Mutational analysis of a minibinder against a bacterial target

The target was a bacterial large polyvalent protein associated domain-containing protein.

Target sequence: MKFVIQGLKYDTDKMKKIANVKKWYETNSPLVKAIYGNREVGTTYDCELWRSEKGNWLLTHTEDYNKKVGHAITEEEAKSLLMRYAPDIYETEFEEIPEA

Starting minibinder sequence: SLIIIILIILIIINIIIALKILKKLEEEAEPDKENNKIVYEAGKEKAEKNGEPFDPELYKPQEHYSEDDRKVDALFISTVILAILLYYELTN

In silico complex, binder last:
Amino acid sequence: MKFVIQGLKYDTDKMKKIANVKKWYETNSPLVKAIYGNREVGTTYDCELWRSEKGNWLLTHTEDYNKKVGHAITEEEAKSLLMRYAPDIYETEFEEIPEA
Amino acid sequence: SLIIIILIILIIINIIIALKILKKLEEEAEPDKENNKIVYEAGKEKAEKNGEPFDPELYKPQEHYSEDDRKVDALFISTVILAILLYYELTN
């Protein structure tokens, strides 16, 4: 899969798949936004998390008709997702999580 | 009058389907709210530690025009068309 996001090319063939995670995206429908106003409404997707050699992070998911969707995320978001959905992988990629 | 009955049934079906999708979108909003706050504050602390301007746009919840969004928008357009047809039938 290949994406161009904010002037950077993300090619999953050259990236490492790190984990499977879930990601909530806010609606981008003007109608839905008009109905709900200040309330944030949206949809959760099953996503794949990818990391480039330069340390850039990509989330991908698949929509109907095998449409591939990709979003660039910050490292802070990637850490939060890994801690929530794949804490063992978080410890491999970053640092040990303290014991309770 | 059969045409009028059919148009009313189709409008009701569109409204029922649209309301189910809107309820789904509403129900999924709360699970990530605490996590979004944690990520936002982590990004703010990183910017302050590095002496950099904080860009809140990088840490806002990301938007996506989903299949559910497309369905709701299409159902709205379809309902408007059906309502126009119903008005024509009632007045002619």
């Amino acid at each position: 899969m290949k994406f161009v996001i904010q002037g950077l090319k993300y090619d999953t063939d050259k990236m490492k798949k790190i984990a499977n995670v879930k990601k909530w995206y806010e609606t981008n429908s003007p109608l839905v936004k008009a109905i709900y106003g200040n309330r944030e409404v949206g949809t959760t997707y099953d996503c794949e998390l990818w990391r480039s050699e330069k340390g850039n992070w990509l989330l991908t998911h698949t929509e109907d008709y095998n449409k591939k969707v990709g979003h660039a995320i910050t490292e802070e978001e990637a850490k939060s997702l890994l801690m929530r959905y794949a804490p063992d992988i978080y410890e491999t990629e970053f640092e040990e999580i303290p014991e309770a | 009058s059969l045409i009028i009955i059919i148009l009313i049934i189709l409008i009701i079906i569109n409204i029922i389907i649209a309301l189910k999708i809107l309820k789904k979108l509403e129900e999924e909003a709360e699970p990530d709210k605490e996590n979004n706050k944690i990520v936002y504050e982590a990004g703010k602390e990183k910017a302050e530690k590095n002496g950099e301007p904080f860009d809140p746009e990088l840490y806002k919840p990301q938007e996506h025009y989903s299949e559910d969004d497309r369905k709701v928008d299409a159902l709205f357009i379809s309902t408007v068309i059906l309502a126009i047809l119903l008005y024509y039938e009632l007045t002619n």

All structures and binding outcomes described here were predicted by computation, and none was measured experimentally.

The first design carried E26V, which was predicted to be neutral. In the binder's first helix, Glu26 had lain against target Tyr36 and formed a salt bridge with target Arg39. Valine touched both and added target Val41, so nonpolar contact may have offset the lost charge pair. The starting design was retained.

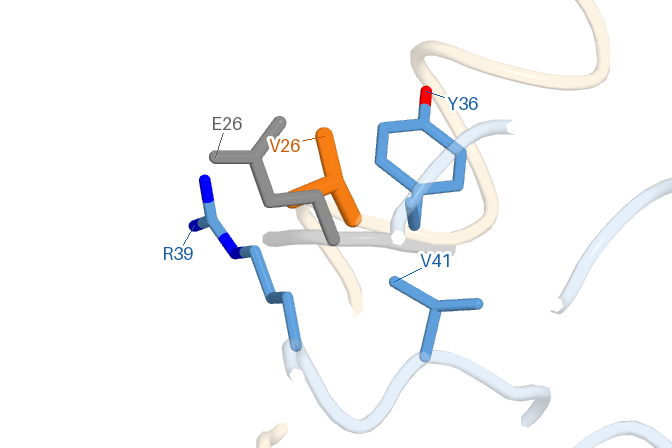
E26V beside target Tyr36, Arg39 and Val41, with the old side chain in gray, the new one in orange and target residues in blue. Dashes in these pictures mark polar contacts in a single prediction; the discussion ignores those that don't recur across predictions.

R70F, in the second helix, also left the modelled interface about as good as before. Arg70 had paired with target Glu63 but sat near the like charge of target Lys67, whereas phenylalanine found no lasting partner. Losing an attraction and a repulsion together may have balanced out, and the mutation was not kept.

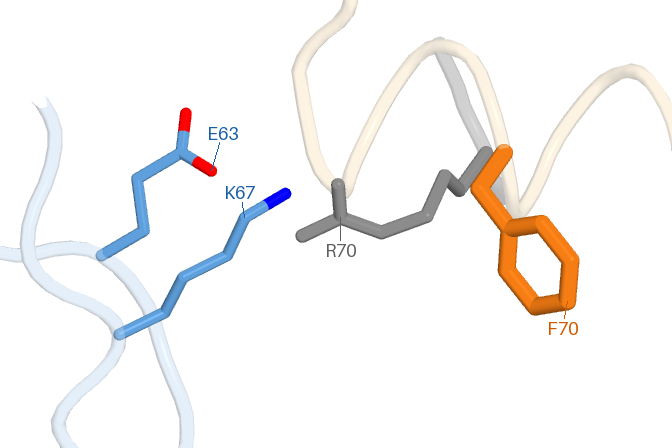
R70F with target Glu63 and Lys67.

With V39L, predicted binding was essentially unchanged. Binder Val39 had rested against target Glu76 and Glu77. Leucine held neither, and binder Ala42 and Lys46 also lost target Glu76, suggesting that this patch contributed little. Valine stayed.

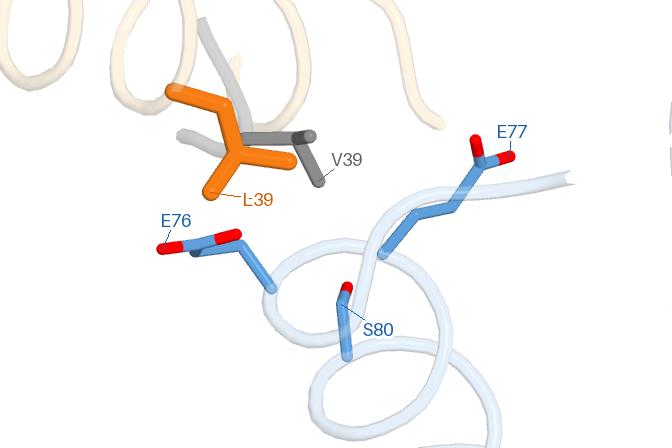
V39L with target Glu76, Glu77 and Ser80.

The combination of A29L, N36L and Q62F was predicted to weaken binding. Both leucines settled against target Trp24, where the original residues had made little or no contact. In the binder's loop, Phe62 kept its backbone hydrogen bond to target Glu26 and reached target Lys23, His71 and Ile73, but lacked the bond from Gln62 to the backbone of target Ala72. Binder Leu25 also lost its backbone bond to target Gly42. The added bulk may have displaced the binder, although no single mutation could be blamed, and the set was discarded.

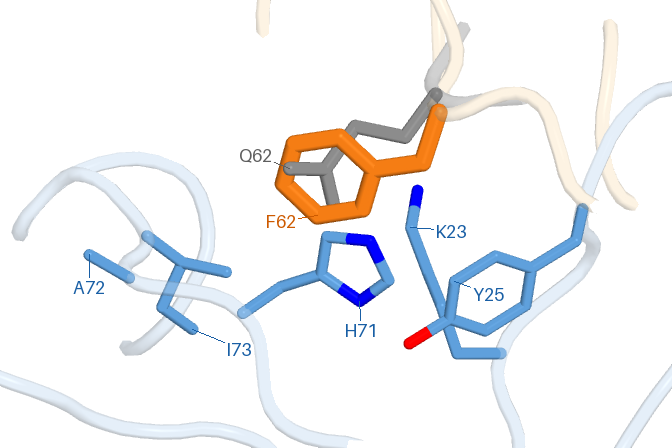
Q62F with target Lys23, Tyr25, His71, Ala72 and Ile73.

E26S was predicted to be neutral and was not adopted. Serine still touched target Tyr36, and a backbone hydrogen bond replaced the salt bridge to target Arg39. Like valine, it suggested that this position did not need a negative charge.

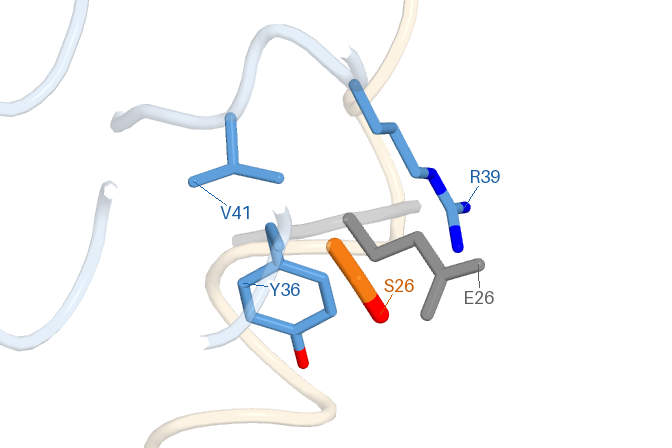
E26S with target Tyr36, Arg39 and Val41.

When E28R, E67K and V72L were introduced together, the modelled interface deteriorated sharply. Binder Glu28 had hydrogen-bonded to target Trp24 and Thr44; arginine lost both bonds and approached the positive target Arg39. Binder Lys67 removed the like-charge pairing with target Glu63 and Asp64 but formed no salt bridge, while Leu72 only grazed target Val32, which valine had contacted well. Repulsion and poorer fit were plausible causes, but their shares could not be separated, and the starting design stood.

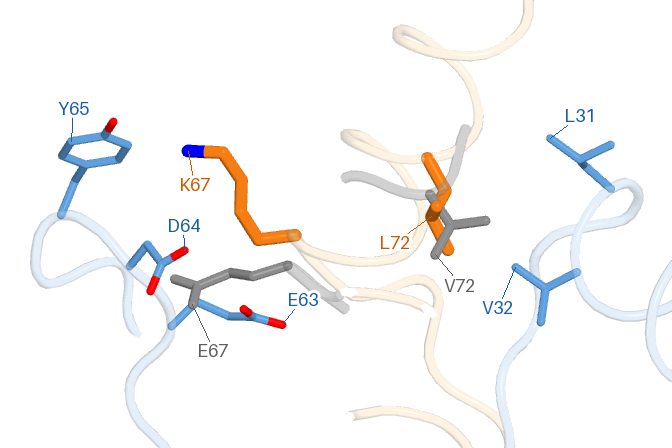
E67K and V72L with target Leu31, Val32, Glu63, Asp64 and Tyr65.

H64Y, in the binder's loop, was predicted to strengthen binding. Histidine had nestled among target Tyr25, Tyr45, His61, Glu63, Val69 and His71, hydrogen-bonding to target Glu63 and, backbone to backbone, to target Glu26 and Asn28. Tyrosine had the same partners, so the contacts alone did not explain the gain, though its larger ring may have filled this aromatic pocket better. This became the best design so far.

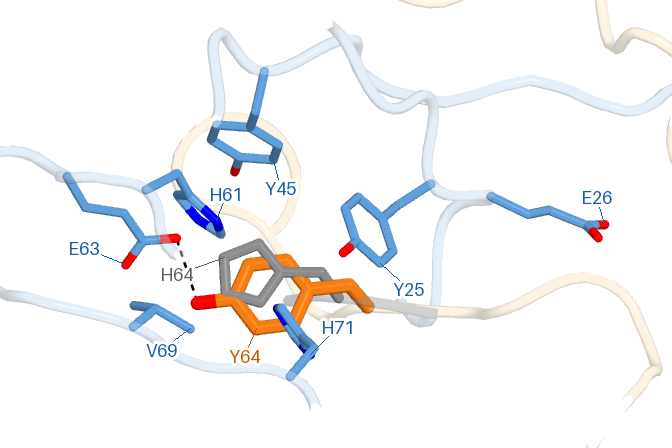
H64Y among target Tyr25, Glu26, Tyr45, His61, Glu63, Val69 and His71.

Y64M, made on that design, was predicted to destabilize the complex. Methionine preserved the backbone bonds and the aromatic neighbours but lost contact with target Val69 and Glu63, including the hydrogen bond to the latter. The pocket appeared to prefer a ring bearing a polar group, as both histidine and tyrosine offered, and Tyr64 was kept.

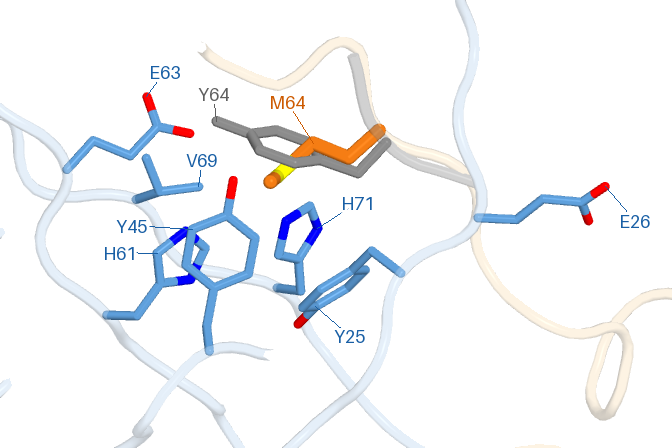
Y64M among target Tyr25, Glu26, Tyr45, His61, Glu63, Val69 and His71.

N35Q made no clear difference to the modelled interface. The longer amide, on the first helix, maintained the hydrogen bond to target Ser80 and lay more closely against it. Either amide seemed adequate, and the best design so far was unchanged.

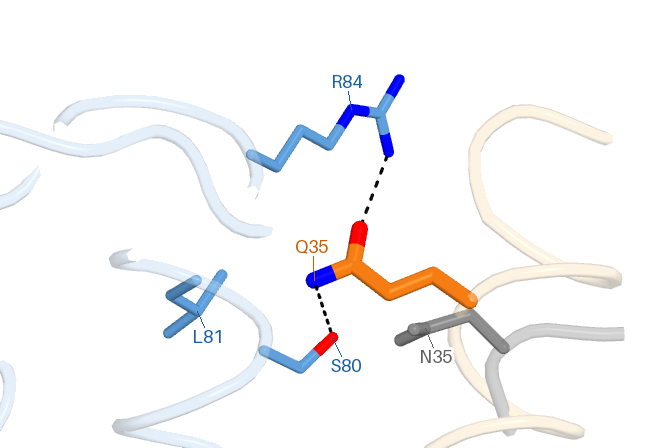
N35Q with target Ser80, Leu81 and Arg84.

K46P was likewise predicted to be neutral and was set aside. Proline gave up the salt bridge between binder Lys46 and target Glu76 and is generally a poor helix former. Its tolerance again suggested that little depended on this patch.

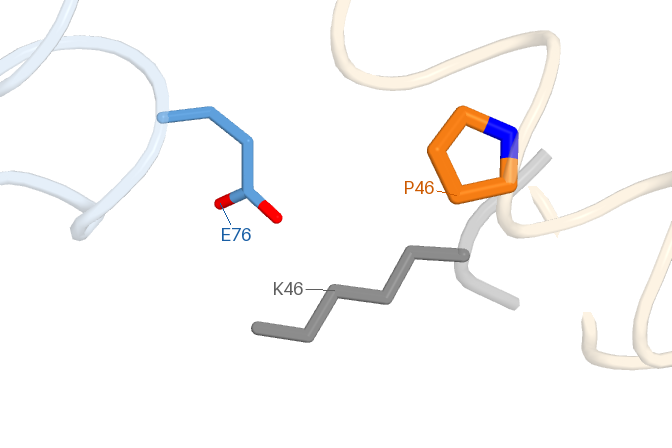
K46P with target Glu76.

For K33M, predicted binding neither strengthened nor weakened appreciably. Binder Lys33 had only brushed target Glu40, and methionine made no persistent contact, so little was at stake. Lysine remained.

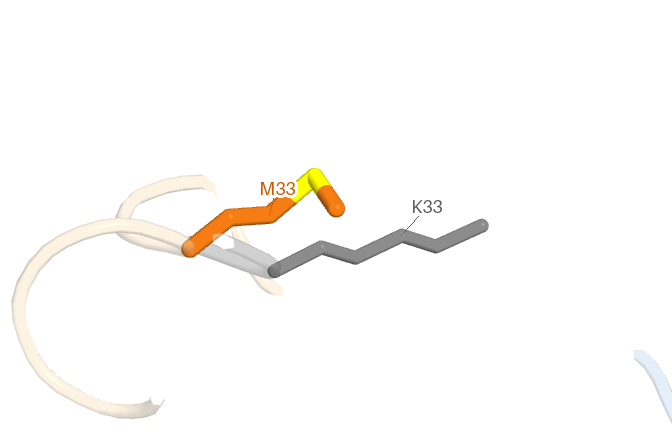
K33M, with the old binder laid onto the new pose and no target residue near enough to draw.

The modelled interface improved with D32G. Binder Asp32, in the first helix, had formed a salt bridge with target Arg84, whereas glycine merely grazed target Trp24. However, binder Lys33 now lay against target Trp24 and Glu40, and binder Leu58 reached target Thr74. Removing the side chain may have let the binder settle closer, outweighing the lost charge pair. The design carrying H64Y and D32G became the best so far.

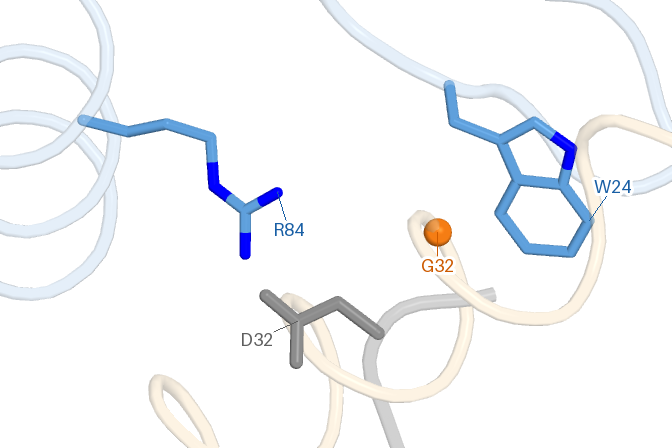
D32G with target Trp24 and Arg84.

L22M was predicted to be neutral and was not carried forward. Methionine reproduced the contacts of leucine with target Ile35 and Tyr36, including the backbone hydrogen bond to the latter. Either long nonpolar side chain seemed to suit this surface of a target helix.

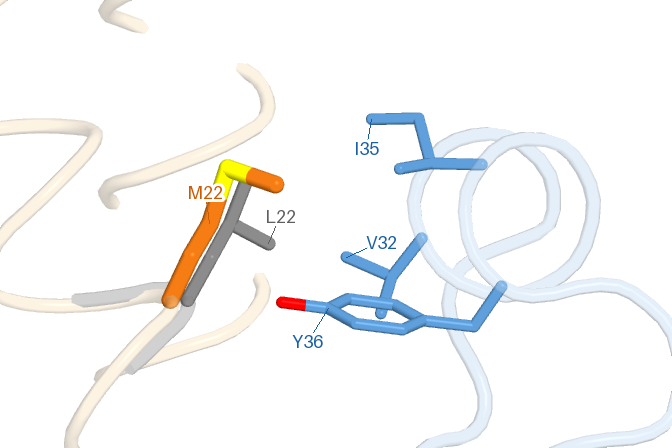
L22M with target Val32, Ile35 and Tyr36.

The charge reversal K23E had no evident effect on predicted binding. Both lysine and glutamate made only glancing contact with target Tyr36, consistent with a position at the margin of the interface. The mutation was dropped.

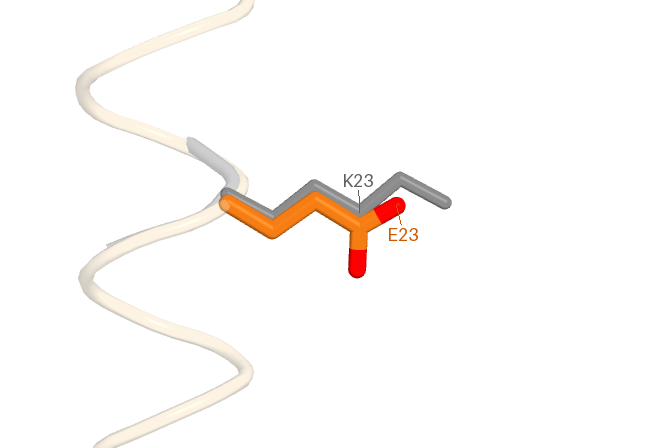
K23E, with no target residue near enough to draw.

L22P was predicted to be deleterious and was rejected. Proline still touched target Tyr36 but lost the backbone bond to it and the contact with target Ile35. New contacts arose further along the binder's helix, while binder Glu26 and Glu28 lost hydrogen bonds to target Tyr36 and Trp24, respectively. Shorter than leucine or methionine and lacking a backbone NH, proline probably covered the surface less well and disturbed the helix.

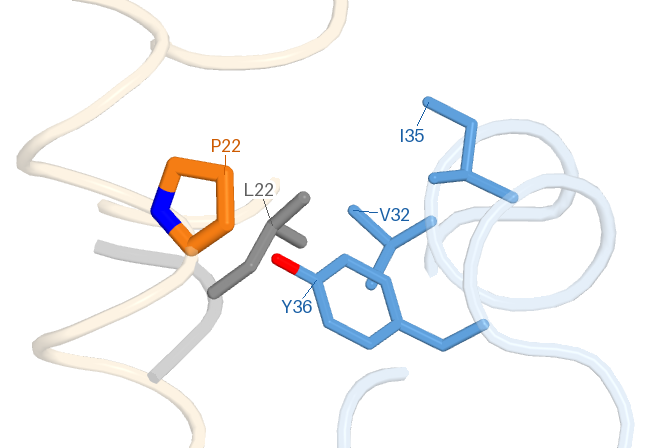
L22P with target Val32, Ile35 and Tyr36.

Together, G32L, L58F and D69A were predicted to destabilize the complex severely. No reliable binding arrangement emerged, so the new contacts could not be assessed. Leucine restored bulk beside target Trp24, phenylalanine enlarged the residue that had touched target Thr74, and alanine removed a carboxylate from binder Asp69, which had hydrogen-bonded to target Thr27 and the backbone of target Asn28. Any of these could have contributed, and none was kept.

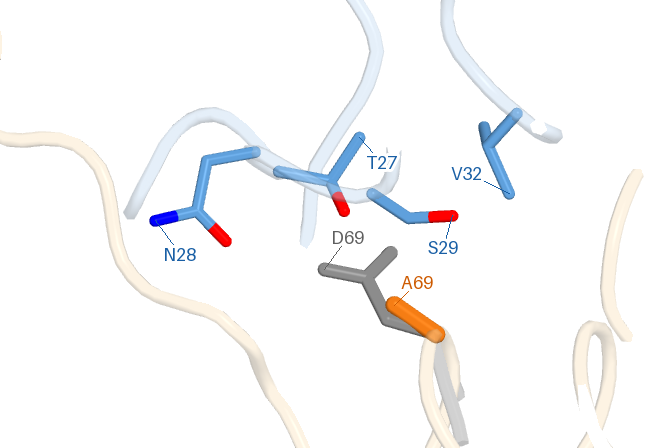
D69A with target Thr27, Asn28, Ser29 and Val32.

The combination of L25M, K33M and N35Q, all in the first helix, was predicted to be beneficial. Binder Met25 retained contact with target Val41 and the backbone bond to target Gly42, but no longer touched target Val32 or Thr43, which binder Leu22 and Asp68 respectively took up. Met33, like lysine, lay against target Trp24 and Glu40. Gln35 kept the bond to target Ser80, added one to target Arg84 and touched target Leu81. K33M and N35Q had each been neutral before D32G, and L25M was never tried alone, so the gain could be assigned only to the set, which was adopted.

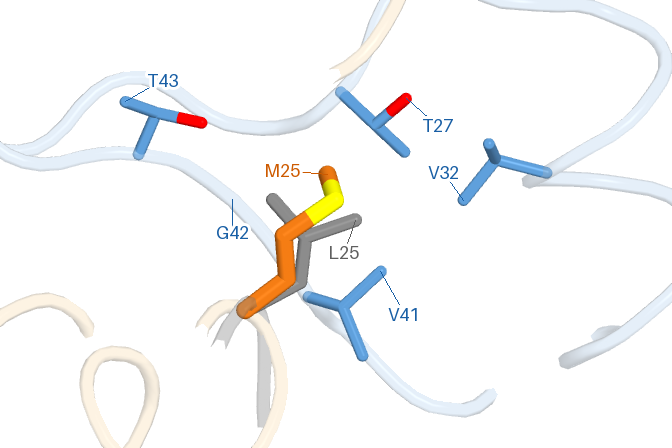
L25M with target Thr27, Val32, Val41, Gly42 and Thr43.

This design, carrying L25M, D32G, K33M, N35Q and H64Y, was the best overall. Its interface was modelled with confidence, and it was predicted to bind far more strongly than the starting design.

Final sequence: SLIIIILIILIIINIIIALKILKKMEEEAEPGMEQNKIVYEAGKEKAEKNGEPFDPELYKPQEYYSEDDRKVDALFISTVILAILLYYELTN

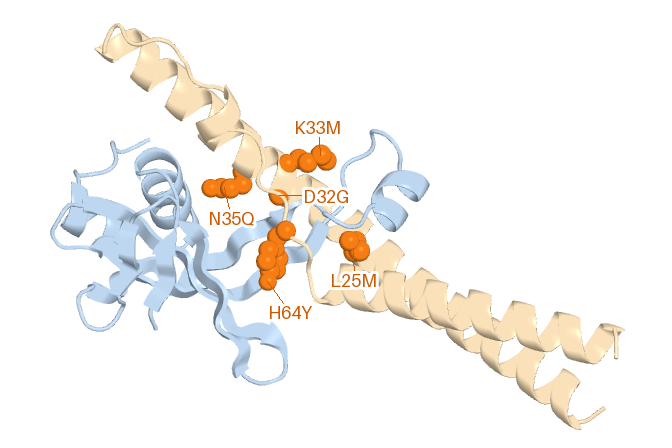
The final complex, with the target in pale blue, the binder in pale orange and side chains differing from the start as orange spheres.

Overall, the predictions favored a polar aromatic residue at binder position 64, with tyrosine the best of those tried, in the pocket around target Tyr25, Tyr45 and Glu63. In the first helix they favored leucine or methionine at 22 against target Tyr36, glycine at 32 beside target Trp24 and, as a set, methionines at 25 and 33 with glutamine at 35. Binder Glu28 and Asp69 supplied hydrogen bonds that appeared worth preserving, although they were altered only in combinations. Binder positions 23, 26, 39, 46 and 70 tolerated the substitutions tried, and individual salt bridges were often dispensable. The predictions disfavored proline at 22 and methionine at 64 and, less certainly, a positive charge at 28 or added bulk at 29, 32 and 36 near target Trp24.